A proline near the start of the calponin-homology domain of zebrafish Daple marks this binding site, its nonpolar ring surrounded by side chains from both helices of a 71-residue minibinder.

Target sequence: NFMDSPLVVWVKTFGPLGFSSEDKLSMFMDLVDGVFLHKIMTHIDPSPMNQRVNKQVNNDVNLRIQNLNTVIRHIKNYYQEHLQQLIVMNLPNVLAIAKDPLSGKSMEEMKRMLLLILGCA

Starting binder sequence: GRERRRRARNRRALRQLATLHDDFRQLASERREAMQTSPEDADAIKAEYQARFQVLLDHFDRIEAEFKAAS

The predicted pose of the binder on its target:
Amino acid sequence: NFMDSPLVVWVKTFGPLGFSSEDKLSMFMDLVDGVFLHKIMTHIDPSPMNQRVNKQVNNDVNLRIQNLNTVIRHIKNYYQEHLQQLIVMNLPNVLAIAKDPLSGKSMEEMKRMLLLILGCA
Amino acid sequence: GRERRRRARNRRALRQLATLHDDFRQLASERREAMQTSPEDADAIKAEYQARFQVLLDHFDRIEAEFKAAS
Repeated sequence: NFMDSPLVVWVKTFGPLGFSSEDKLSMFMDLVDGVFLHKIMTHIDPSPMNQRVNKQVNNDVNLRIQNLNTVIRHIKNYYQEHLQQLIVMNLPNVLAIAKDPLSGKSMEEMKRMLLLILGCA
Repeated sequence: GRERRRRARNRRALRQLATLHDDFRQLASERREAMQTSPEDADAIKAEYQARFQVLLDHFDRIEAEFKAAS
């Protein structure tokens, strides 16, 4: 359901997502891990001051939280320092994404994340 | 065929998102200029621009609905 979204079409312009284009679960879990989102933000804002992420997440909830928080900090910094724009929507609930990624709540929070990242592009 | 329609749908979605992105950037620039020009009116400016940002979010909802209908 989530993967049937124009935002996913946009995300895939930054590179391959998941193991294959037909494995929607692996594609979504690559977003949940935060590594692909960090890649997008690094492409948008390649500042050397950006924090790194844990590339070997292996379904570890704590590593997901760490990576997603890193992405959110980068987004907030970019809006404040480069765009000088107020973030008008609620920030994504990282815990909802990391702890129960296949829930409808997680998918709604990921949509919010992607809209914020789209705003940075 | 089916793949040709899917590619056309995807290209249209990317164009619509690019337009929406440009609108977000333009609106953010206008808000920044208004806040710099008339900082004493900050609360009114914030309220006006929040309403205008909501219009752009409503536009995204329409893009999404069209995309799903075309699948």

All structures and binding outcomes here are computed predictions, not measurements. Each mutant is made from and compared with the reference, the best design so far. Substituted residues belong to the binder, and the residues they touch belong to the target.

## Mutant 1: His21

Problem: In the first helix, His21 touches target Ala121 and hydrogen-bonds to its backbone. What follows from changing histidine 21 to arginine?

Solution: Predicted binding is greatly improved, and this becomes the reference. Arg21 lies against Leu118 instead, while binder Leu17 gains contact with Leu7 and binder Lys68 with Asp4. Arginine's long hydrocarbon stem may suit the nonpolar leucine.

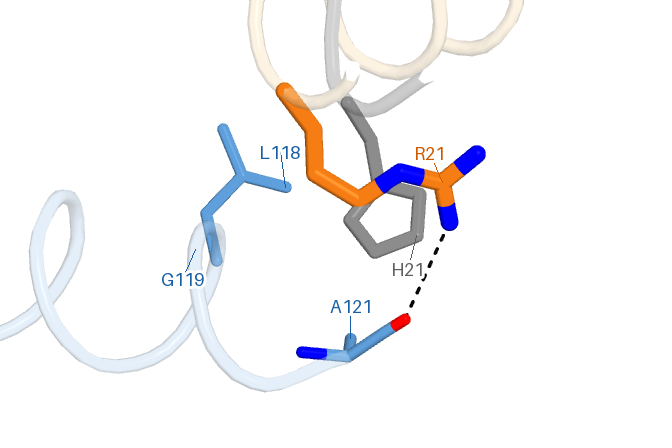
Histidine 21 (gray) to arginine (orange), with target Leu118, Gly119 and Ala121 (blue). These views use one predicted model apiece and draw its polar contacts as dashes; some don't hold up in repeat predictions, and the text doesn't count them.

## Mutant 2: Phe67

Problem: Phe67, in the second helix, covers target Asp4, Ser5, Pro6 and Val9. How does phenylalanine 67 to lysine fare?

Solution: Predicted affinity falls sharply. Lys67 keeps Pro6 and hydrogen-bonds to the Asp4 backbone, but loses Ser5 and Val9. A thin, charged chain probably cannot replace the broad ring.

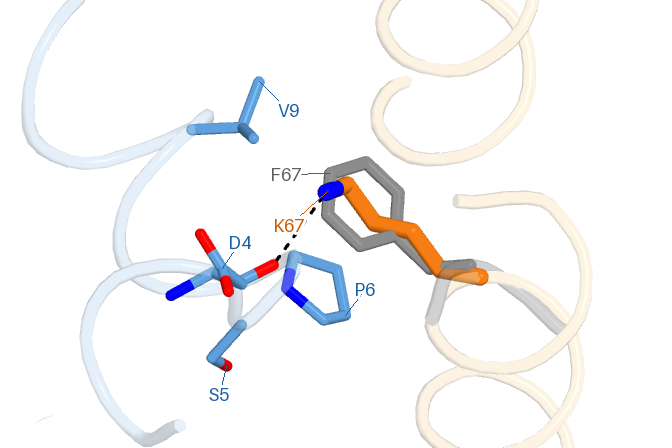
Phenylalanine 67 to lysine, with target Asp4, Ser5, Pro6 and Val9.

## Mutant 3: Tyr49

Problem: Tyr49, in the second helix, has no lasting target contact. What does tyrosine 49 to phenylalanine do?

Solution: Predicted binding is essentially unchanged, so the reference stays. Phe49 also makes no stable contact, suggesting that the hydroxyl matters little.

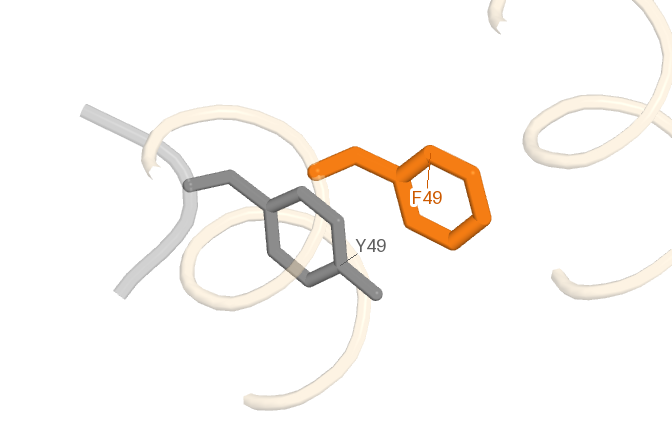
Tyrosine 49 to phenylalanine, with no target residue near enough to draw.

## Mutant 4: Leu14

Problem: Leu14, in the first helix, rests against Val9, Trp10 and Thr13 on a target helix. What comes of leucine 14 to phenylalanine?

Solution: Predicted binding is reduced. The ring keeps those partners, but binder Asn10, Leu17 and Phe60 lose Val9, Leu7 and Pro6, respectively. Its bulk may nudge the helices apart.

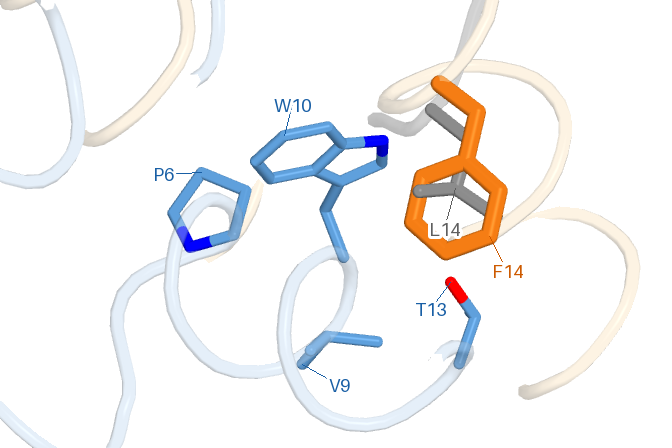
Leucine 14 to phenylalanine, beside target Val9, Trp10 and Thr13.

## Mutant 5: Glu64

Problem: Glu64, in the second helix, touches Pro6 and forms a salt bridge with Lys111. Does glutamate 64 to aspartate matter?

Solution: Predicted affinity holds about level, and glutamate stays. The shorter Asp64 keeps Pro6 but loses the bridge, while binder Lys68 hydrogen-bonds to the Asn1 backbone. The bridge seems dispensable, or its loss is offset.

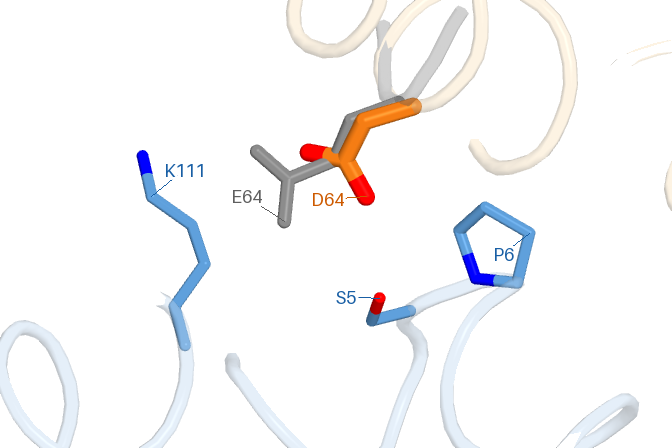
Glutamate 64 to aspartate, with target Ser5, Pro6 and Lys111.

## Mutant 6: Lys68

Problem: Near the second helix's end, Lys68 leans on Asp4. What is the effect of lysine 68 to glutamine?

Solution: Predicted binding is about the same, and lysine is retained. Gln68 still touches Asp4 and adds a hydrogen bond to its backbone, so positive charge appears optional here.

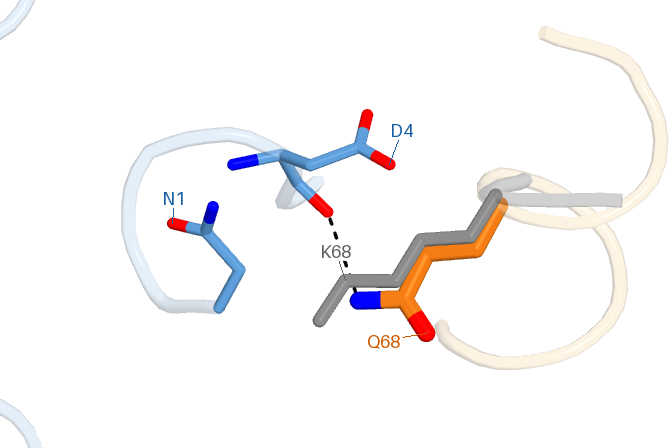
Lysine 68 to glutamine, near target Asn1 and Asp4.

## Mutant 7: Leu17

Problem: Leu17, in the first helix, sits among Pro6, Leu7 and Leu118. What happens on changing leucine 17 to lysine?

Solution: Predicted binding is greatly reduced. The binder adopts a different pose, in which Lys17 has no consistent partner. Burying a charge in this nonpolar patch is probably too costly.

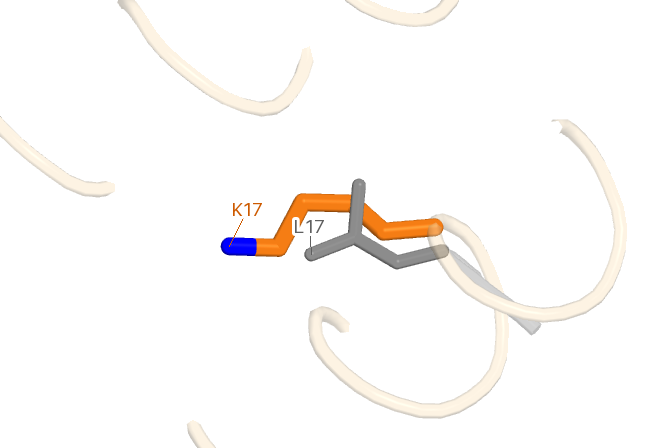
Leucine 17 to lysine, with the old binder overlaid on the new pose and no target residue close enough to draw.

## Mutant 8: Gln50

Problem: Gln50, in the second helix, just grazes Val88. How does glutamine 50 to threonine compare?

Solution: Predicted affinity hardly moves, and the reference stands. Thr50 has no persistent contact, and the original one likely contributes little.

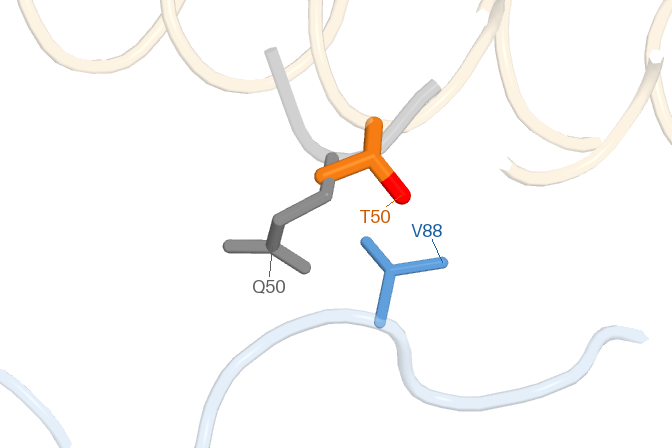
Glutamine 50 to threonine, with target Val88.

## Mutant 9: Leu14

Problem: The reference's Leu14 meets Val9, Trp10 and Thr13. What about leucine 14 to aspartate?

Solution: Predicted affinity falls steeply. Asp14 holds none of these partners, and binder Asn10, Leu17 and Phe60 also lose contacts. A short, charged side chain seems poorly matched to this largely nonpolar surface.

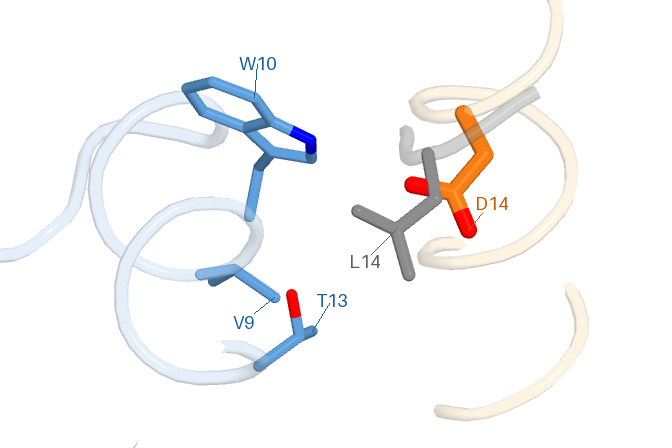
Leucine 14 to aspartate, with target Val9, Trp10 and Thr13.

## Mutant 10: Leu14

Problem: Against the same Val9, Trp10 and Thr13, what does leucine 14 to tyrosine bring?

Solution: Predicted binding is much reduced. Tyr14 retains these partners, but binder Phe60 and Ile63 lose Pro6. As with phenylalanine, the ring may disturb nearby packing, and its hydroxyl may add a burial cost.

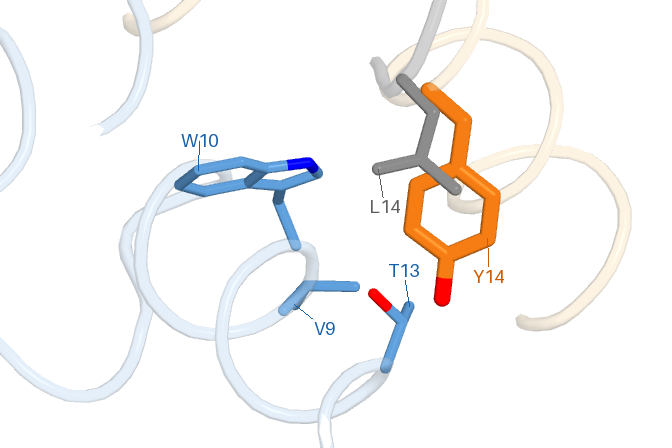
Leucine 14 to tyrosine, beside target Val9, Trp10 and Thr13.

## Mutant 11: Arg32

Problem: Late in the first helix, Arg32 touches Gln84 and hydrogen-bonds to the backbones of Leu83 and Gln84. How does arginine 32 to tyrosine perform?

Solution: There is little change in predicted binding, so arginine remains. Tyr32 only brushes Gln84, while binder Arg31 picks up Val88. The lost bonds may be worth little, or the new contact may compensate.

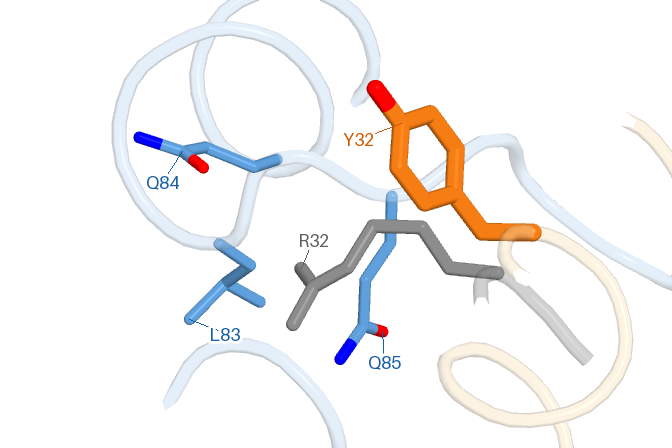
Arginine 32 to tyrosine, with target Leu83, Gln84 and Gln85.

## Mutant 12: Phe67

Problem: Phe67 spans Asp4, Ser5, Pro6 and Val9. What results from phenylalanine 67 to valine?

Solution: A large fall in predicted affinity follows. Val67 reaches only Pro6, suggesting that nonpolar character is insufficient without the ring's size.

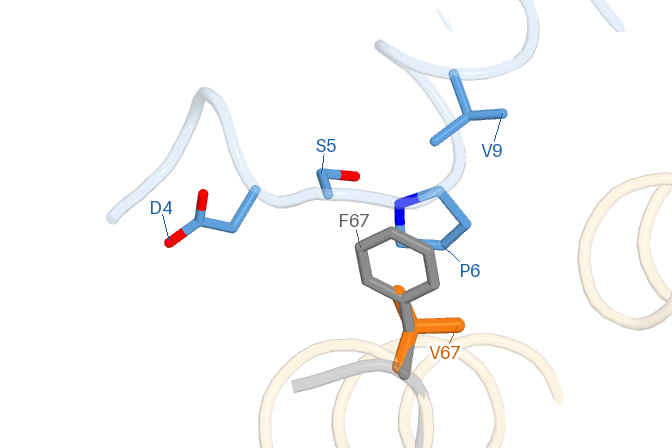
Phenylalanine 67 to valine, with target Asp4, Ser5, Pro6 and Val9.

## Mutant 13: Phe67

Problem: On that same surface around Pro6, how does phenylalanine 67 to serine do?

Solution: Predicted binding is strongly reduced. Ser67 touches Pro6 alone, and although binder Arg31 gains Leu86, binder Phe60 loses Pro6 and Lys68 loses Asp4. Lost coverage plausibly explains the lysine, valine and serine results alike.

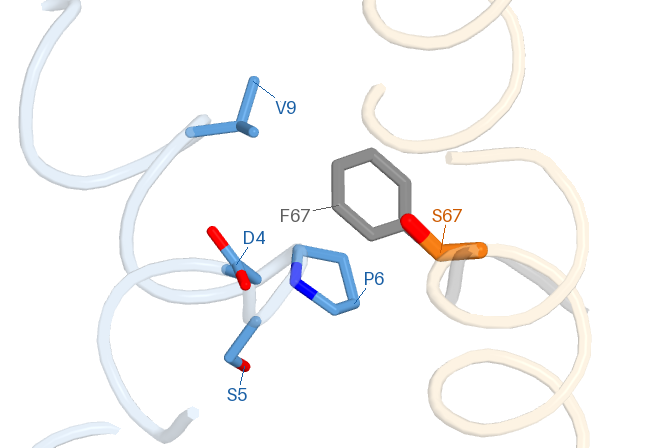
Phenylalanine 67 to serine, near target Asp4, Ser5, Pro6 and Val9.

## Mutant 14: Ala28

Problem: Ala28, in the first helix, touches Gln85 in a target loop. What does alanine 28 to asparagine do?

Solution: Predicted affinity rises, and Asn28 joins the reference. It lies against Gln85 and Leu86, hydrogen-bonding to Gln85 and the Val88 backbone. Binder Phe24, Arg31 and Met35 gain Leu115, Val88 and Leu86, respectively. The amide probably secures the loop through bonds that alanine's methyl cannot form.

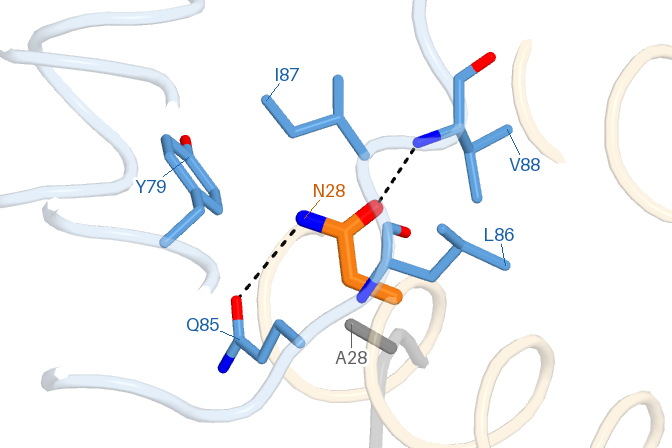
Alanine 28 to asparagine, with target Gln85, Leu86 and Val88.

## Mutant 15: Phe53

Problem: Phe53, in the second helix, rests on loop residues Val88 and Met89. What follows from phenylalanine 53 to aspartate?

Solution: Predicted binding is improved, and Asp53 is carried forward. It touches the same residues, while binder Phe24 trades Leu115 for Met89. These contacts do not explain why an acid is favored beside nonpolar side chains.

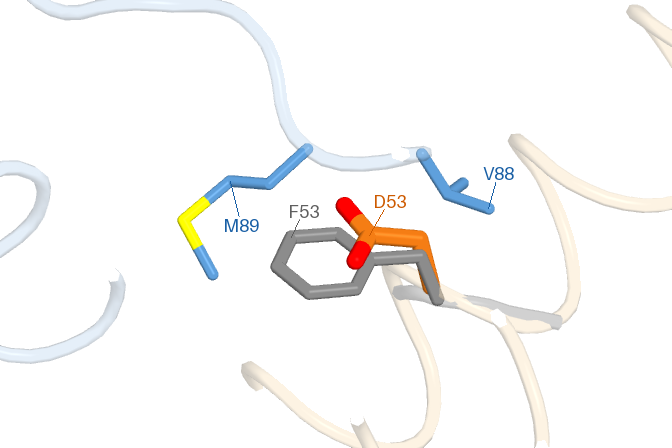
Phenylalanine 53 to aspartate, beside target Val88 and Met89.

## Mutant 16: Asp53

Problem: Asp53 now meets Val88 and Met89. How does aspartate 53 to glutamate compare?

Solution: Predicted binding is effectively unchanged, and aspartate stays. Glu53 keeps both partners and adds a hydrogen bond to the Met89 backbone, perhaps offset by the cost of ordering a longer chain.

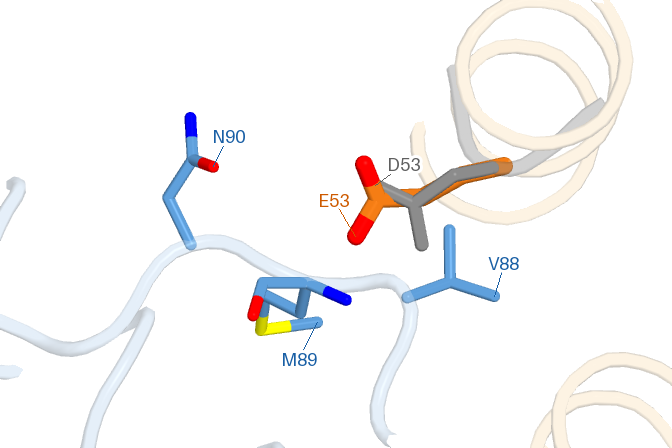
Aspartate 53 to glutamate, with target Val88, Met89 and Asn90.

## What the target wants

The best design combines histidine 21 to arginine, alanine 28 to asparagine and phenylalanine 53 to aspartate. Its predicted binding is greatly improved over the start, and its interface is modelled with confidence.

Final binder sequence: GRERRRRARNRRALRQLATLRDDFRQLNSERREAMQTSPEDADAIKAEYQARDQVLLDHFDRIEAEFKAAS

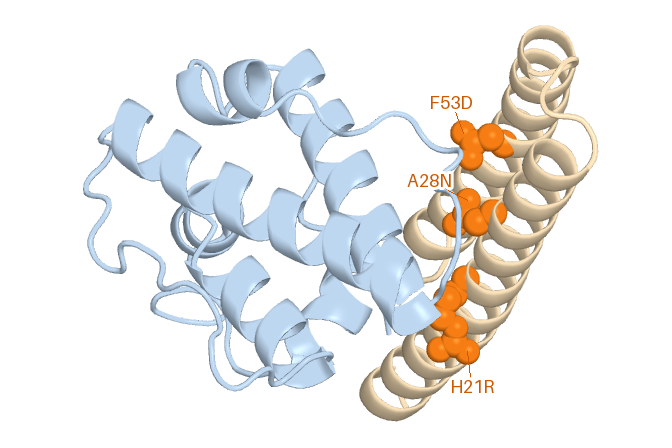
The final complex, with the target pale blue, the binder pale orange and the substituted side chains as orange spheres.

The predictions favor a fitted nonpolar face around target Pro6: leucine at binder positions 14 and 17, and a broad phenylalanine ring at 67. Binder Phe60 and Ile63 also line this patch, though neither is varied. Further along, they favor arginine at 21 against target Leu118, asparagine at 28 to hydrogen-bond with the target loop, and either acidic residue at 53. Binder positions 32, 49, 50, 64 and 68 each tolerate the substitution tried.

For predicted affinity, the things to avoid are aromatic bulk or an acid at 14, lysine at 17, and small or slender side chains at 67.